Researcher: The target is a DRBM domain-containing protein from the fungus Trametes, possibly just one domain of it.

Target sequence: MPRYLVELNNYLQKQGQSSALGWTESQTGAGNNILWTMTCKLNGEVMGSATAHQKGAAKEEAARQTLVTLGLLAEGGSAQ

Starting nanobody: QVQLVESGGGLVQPGRSLRLSCAASGYTGSIRSMAWYRQAPGKQRELVASIFSSGFSIYADSVKGRFTISRDNGKNTVYLQMNSLKPEDTAVYYCNVGLGKYWGQGTQVTVSS

Where is the site?

Modeller: It spans target helix residues including Y11, Q15, Q17, T69 and L70, strand residues L42, E45, V46 and M47, and adjoining loops. The nanobody meets it mainly through CDR2. Every structure and outcome here is computed by a prediction model rather than measured. Each variant is compared with the parent, the best design so far.

Researcher: What does the binder edit F52N do to target engagement?

Modeller: Engagement is predicted to weaken. In CDR2, F52 rests against target E45, M47, T69 and L70. Small, polar asparagine gives no reliable pose, perhaps because it cannot cover that largely nonpolar patch. F52 stays.

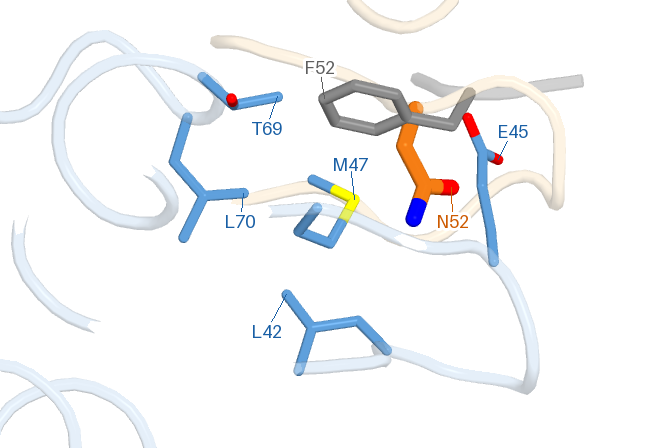
F52N is shown beside target M47, T69 and L70, with the old side chain gray, the new one orange and target residues blue. Dashes in these pictures mark polar contacts in a single prediction; the text follows the consensus of the predictions, so the two can differ.

Researcher: After F56S, does the binder attach better?

Modeller: No, it is predicted to attach less well. The ring of F56, also in CDR2, lies against target Q17, L42 and N43. Serine removes most of that packing surface, which may be why the placement becomes uncertain. The edit is dropped.

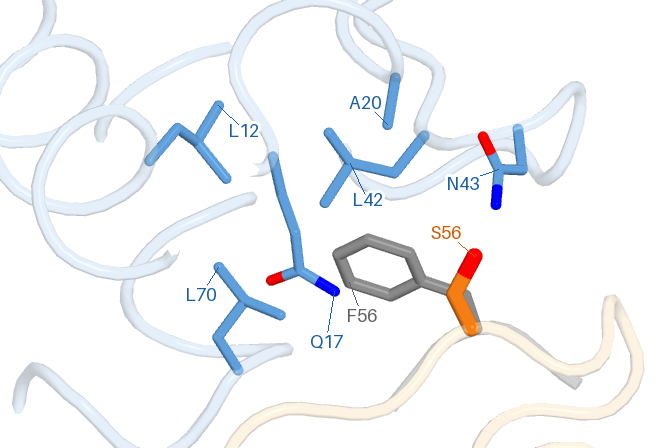
F56S is laid onto the parent's pose near target Q17, L42 and N43.

Researcher: Would F56I make the binder better?

Modeller: Probably not; it looks worse, with no dependable pose. Isoleucine is still hydrophobic, so the surface at target Q17, L42 and N43 seems to need the reach or flatness of a ring too. F56 stays.

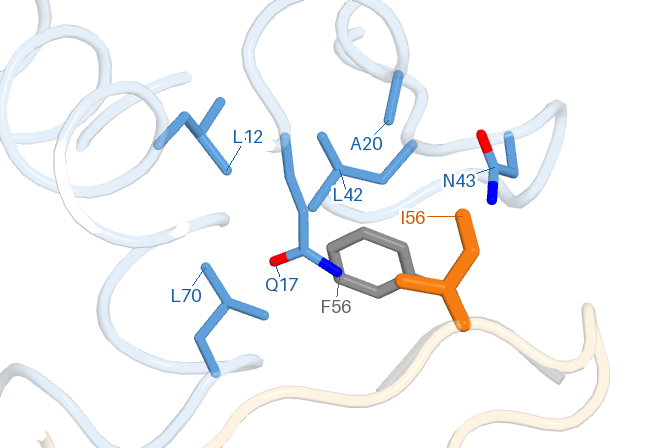
F56I is overlaid on the parent's pose beside target Q17, L42 and N43.

Researcher: Does G100S give a better or a worse binder?

Modeller: Neither; the prediction stays comparable. Neither glycine nor serine at this CDR3 position keeps steady contact with the target, and the parent is retained.

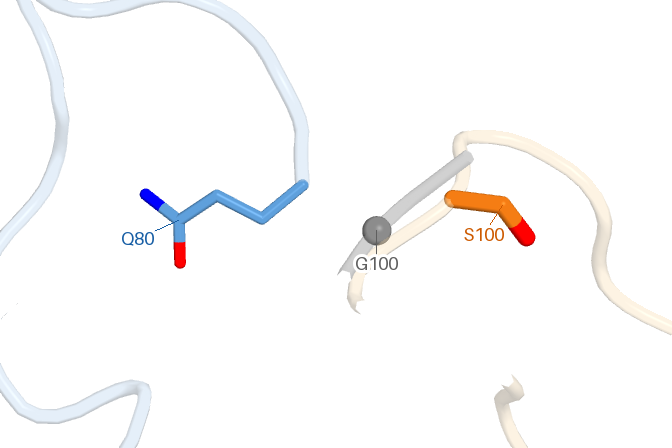
G100S is shown with target Q80.

Researcher: Predict the consequence of S54D, F56R, Y59Q and L99H together.

Modeller: Weaker engagement is expected, and no convincing pose emerges. In the parent, S54 hydrogen-bonds to target E45, F56 supplies its ring, Y59 grazes target Q15, and L99 in CDR3 leans on target T69. Aspartate might repel target E45, and losing the ring probably hurts, but the effects cannot be separated. None is kept.

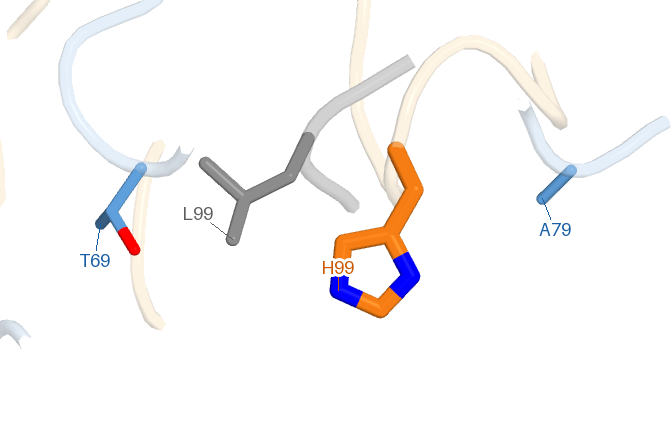
L99H is laid onto the parent's pose near target T69 and A79.

Researcher: Does the binder attach better after S53A?

Modeller: No, it is modelled as attaching about as before. Serine and alanine at this CDR2 position both just brush target E45, so the hydroxyl seems to add little in this parent. S53 stays.

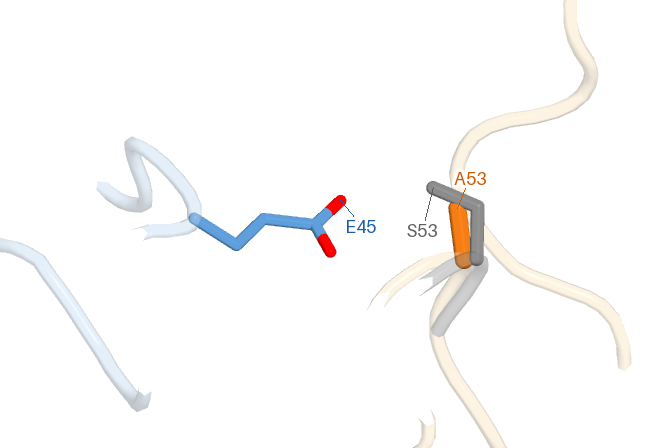
S53A is shown beside target E45.

Researcher: Would F52V, F56Q, S57N and L99N together improve it?

Modeller: Probably not; the variant looks worse and cannot be placed reliably. The parent's S57 bonds through its backbone to target Q17, while the other three provide nonpolar packing. Losing both rings is a plausible cause, though no edit is isolated. The parent stands.

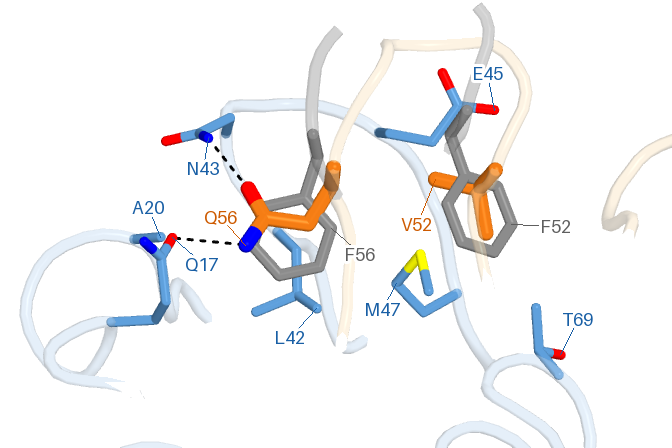
F56Q and F52V are shown among target Q17, L42, M47 and T69.

Researcher: Is the binder better or worse with R32S?

Modeller: Worse, in the prediction. R32 in CDR1 forms a salt bridge with target E45 and a hydrogen bond to the backbone of target V46. Short, neutral serine leaves the pose uncertain, suggesting that this parent relies on those links. R32 stays.

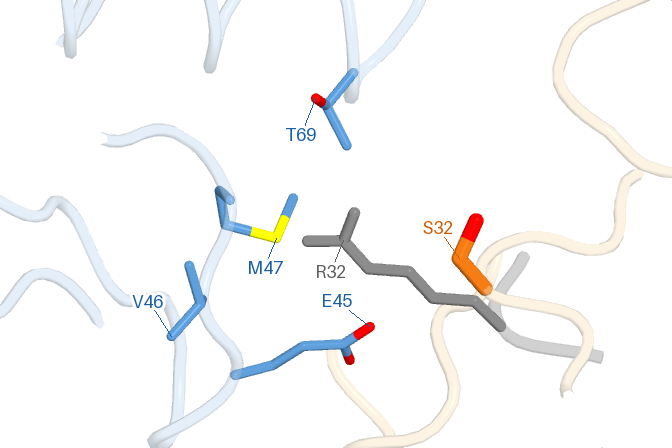
R32S is shown near target E45 and V46.

Researcher: What does I58A do to engagement?

Modeller: Far stronger engagement is predicted. Alanine at this CDR2 position still sits against target Y11 and L70, as isoleucine does. Meanwhile, binder framework residue L47 gains packing against target G71 and L72, and binder S50 gains a hydrogen bond to the backbone of target L70. The smaller side chain probably lets the surfaces settle closer. This variant becomes the parent.

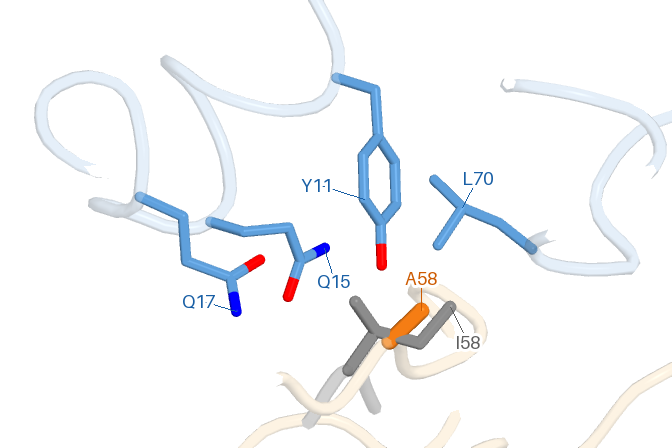
I58A is shown beside target Y11 and L70.

Researcher: After S57I, does it attach better?

Modeller: Yes, it is predicted to attach better. The bond to target Q17 survives, since it uses the binder's backbone, and binder Y59 gains a backbone hydrogen bond to target Q15. Isoleucine favors an extended backbone and may steady this stretch of CDR2. The edit is carried forward.

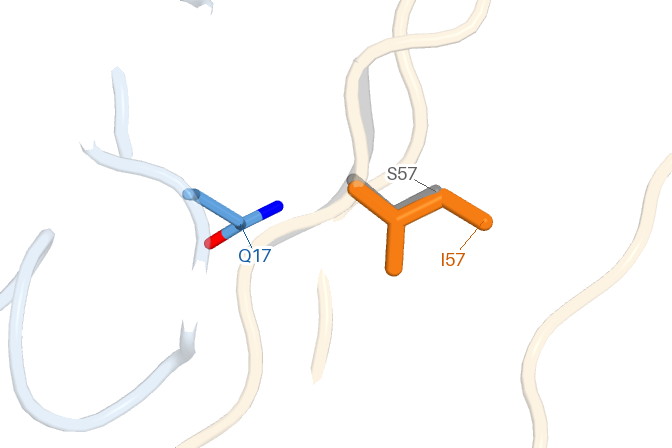
S57I is shown with target Q17.

Researcher: Would S50A, S54G, G98D and L99T together make it better?

Modeller: Probably, yes. A50 gives up serine's bond to the backbone of target L70. G54 meets target E45 through a backbone hydrogen bond in place of serine's side-chain bond and packing. Binder S53 gains a hydrogen bond to that glutamate, while binder R32 and F52 stop packing against it. In CDR3, D98 has no steady contact, like the glycine it replaces, and T99 keeps the packing against target T69 while adding a bond to its backbone. The rearranged polar contacts may fit better, but no single edit can take the credit. All four enter the parent.

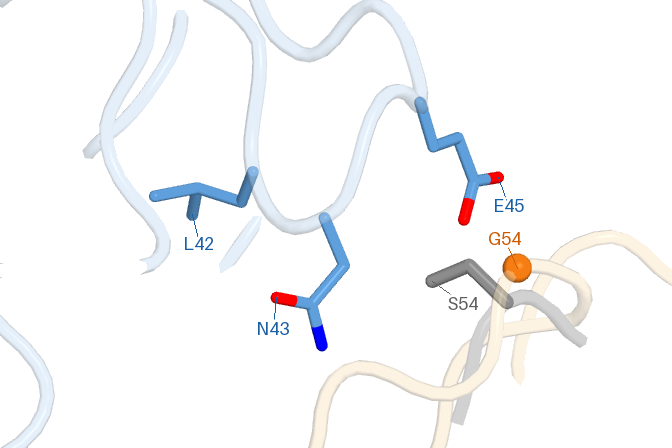
S54G is shown near target L42, N43 and E45.

Researcher: Does Y59W make a better or a worse binder?

Modeller: A worse one, by prediction. The backbone of Y59 in CDR2 now hydrogen-bonds to target Y11 and Q15, whereas W59 keeps only the first bond. The larger ring may nudge the backbone out of line. Y59 stays.

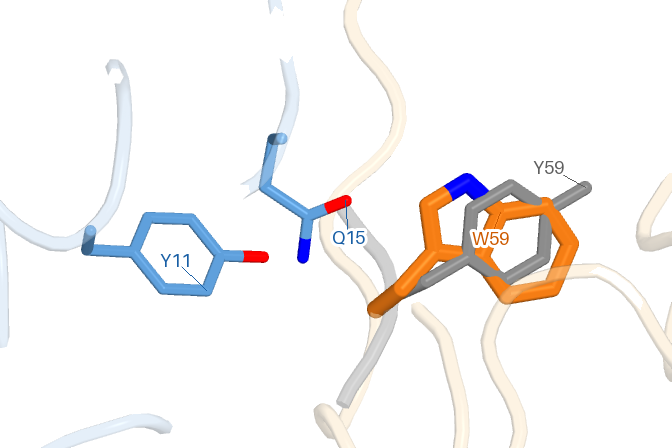
Y59W is shown beside target Y11 and Q15.

Researcher: Predict the effect of F52Q on engagement.

Modeller: Far weaker engagement is expected. F52 covers target M47, T69 and L70, and glutamine yields no trustworthy pose. As with asparagine, a polar amide seems a poor partner for methionine and leucine. The edit is dropped.

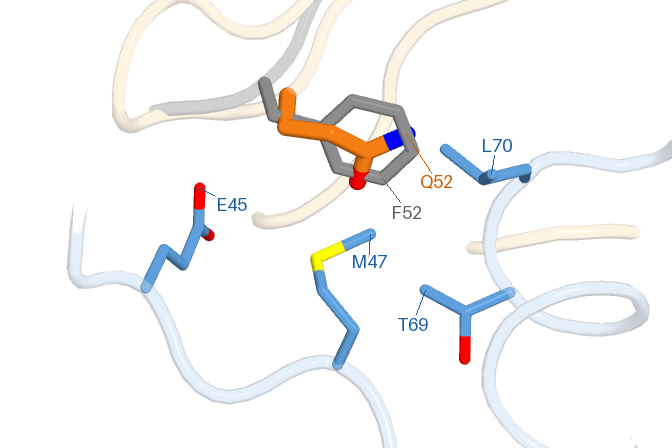
F52Q is shown against target M47, T69 and L70.

Researcher: Does the binder attach better after D98K?

Modeller: No, it is modelled as attaching less well. Aspartate has no steady contact, while lysine skims target V68, T69, L70 and G71, and binder T99 loses its bond to the backbone of target T69. The longer, oppositely charged side chain may disturb CDR3, though the contacts do not settle the cause. D98 stays.

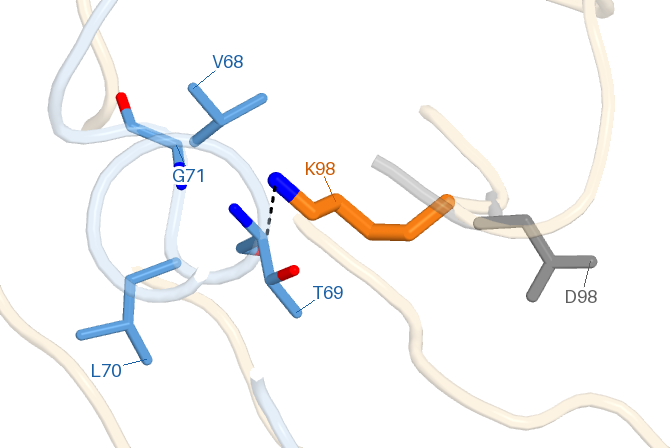
D98K is shown near target V68, T69, L70 and G71.

Researcher: Would A58F improve the binder?

Modeller: Probably not; it looks far worse. Alanine now only grazes target Y11 and L70, while phenylalanine presses against target Y11, Q15 and L72. However, binder L47 loses its packing with target G71, and binder Y59 its backbone bond to target Y11. Bulk here seems to prop the surfaces apart, gaining local contact at its neighbors' expense. A58 stays.

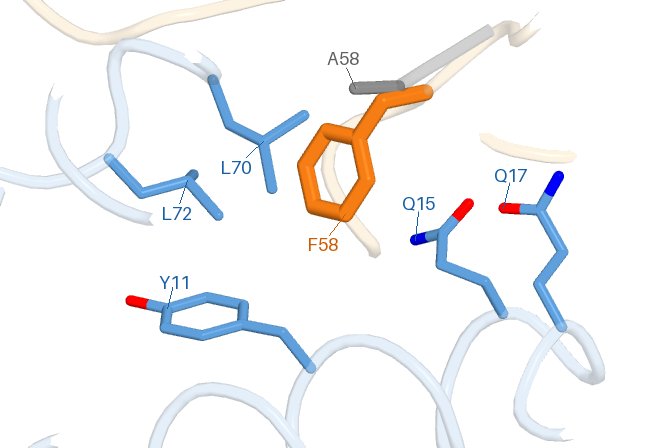
A58F is shown among target Y11, Q15 and L72.

Researcher: Is it a better or a worse binder with F56P?

Modeller: A far worse one is predicted, with no settled pose. In this parent, F56 nestles among target L12, Q17, A20, L42 and L70. Proline probably cannot fill that mostly hydrophobic space and may also distort CDR2. F56 stays.

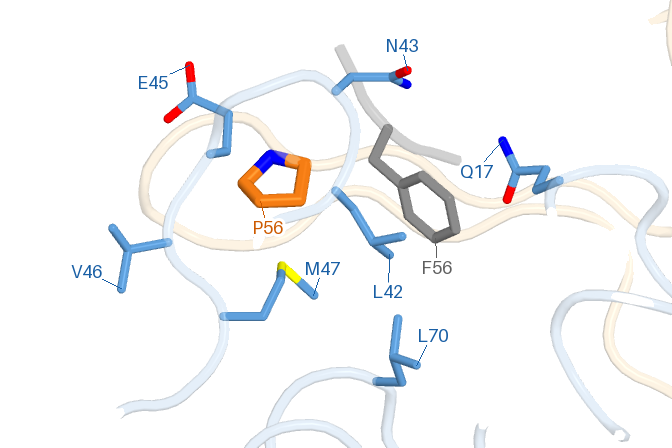
F56P is shown near target Q17, L42 and L70.

Researcher: What do S53A, F56H, A58L and T99D together do to engagement?

Modeller: It is predicted to be far weaker, and the binder has no reliable placement. The edits remove the hydroxyl that bonds to target E45, make the ring at 56 more polar, add bulk near target Y11 and put a charge beside target T69. Any of these could contribute, and none is kept.

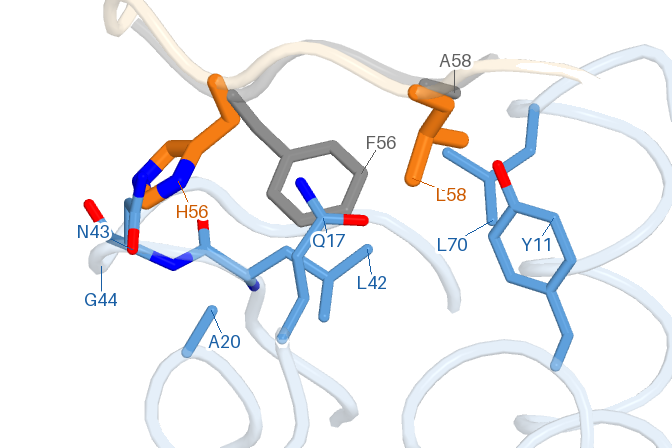
F56H and A58L are laid onto the parent's pose near target Y11, Q17, L42 and L70.

Researcher: After T99I, does it attach better?

Modeller: No, predicted attachment is about as before. Isoleucine keeps the packing against target T69 but lacks the hydroxyl to bond with its backbone. That bond may be dispensable, or offset by extra nonpolar surface. T99 stays.

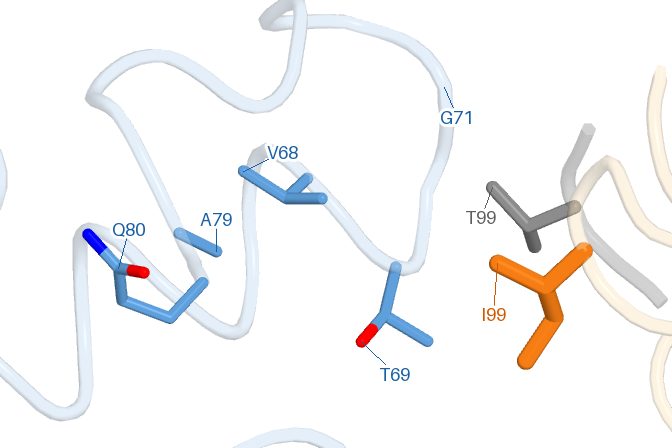
T99I is shown beside target V68, T69 and G71.

Researcher: Would R32T make the binder better?

Modeller: Probably not; it looks unchanged. Threonine only brushes target E45, giving up the salt bridge and the bond to target V46. Binder framework residue K64 trades packing against target Q15 for a hydrogen bond. Given the setback with R32S, this parent may depend less on arginine than the starting design does, though the replacements also differ. R32 stays.

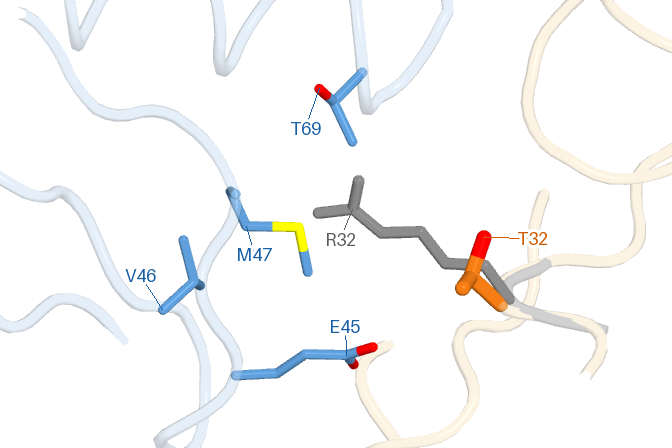
R32T is shown near target E45 and V46.

Researcher: Which design is best overall?

Modeller: The one carrying S50A, S54G, S57I, I58A, G98D and L99T. It is predicted to be far better than the start, with a confidently modelled interface.

Final sequence: QVQLVESGGGLVQPGRSLRLSCAASGYTGSIRSMAWYRQAPGKQRELVAAIFSGGFIAYADSVKGRFTISRDNGKNTVYLQMNSLKPEDTAVYYCNVDTGKYWGQGTQVTVSS

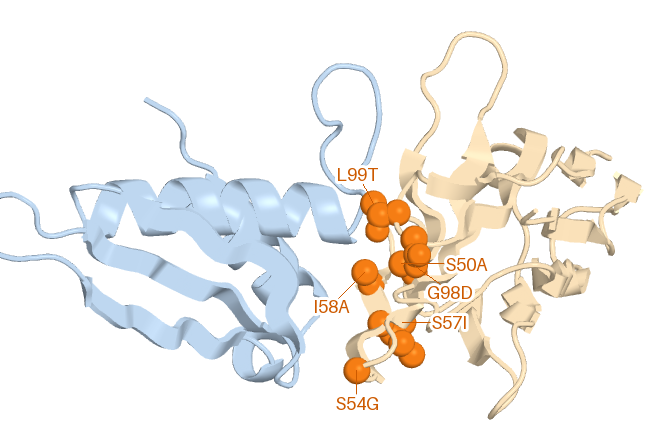
The final complex shows the target in pale blue and the binder in pale orange, with side chains that differ from the start as orange spheres.

Researcher: What does this target want from a binder?

Modeller: The predictions favor two phenylalanines in CDR2: F52 over target M47, T69 and L70, and F56 among target L12, Q17, A20, L42 and L70. They favor a small residue at binder 58, apparently letting framework L47 reach target G71 and L72. Binder I57 and Y59 suit the stretch whose backbone bonds to target Y11, Q15 and Q17.

Around that core, binder R32, S53 and G54 offer polar partners to target E45, and framework D61 and K64 to target Q15. The edges look more tolerant: in the final design, position 32 accepts threonine and 99 accepts isoleucine. The predictions argue against polar amides at 52, giving up the ring at 56, bulk at 58, tryptophan at 59 and lysine at 98.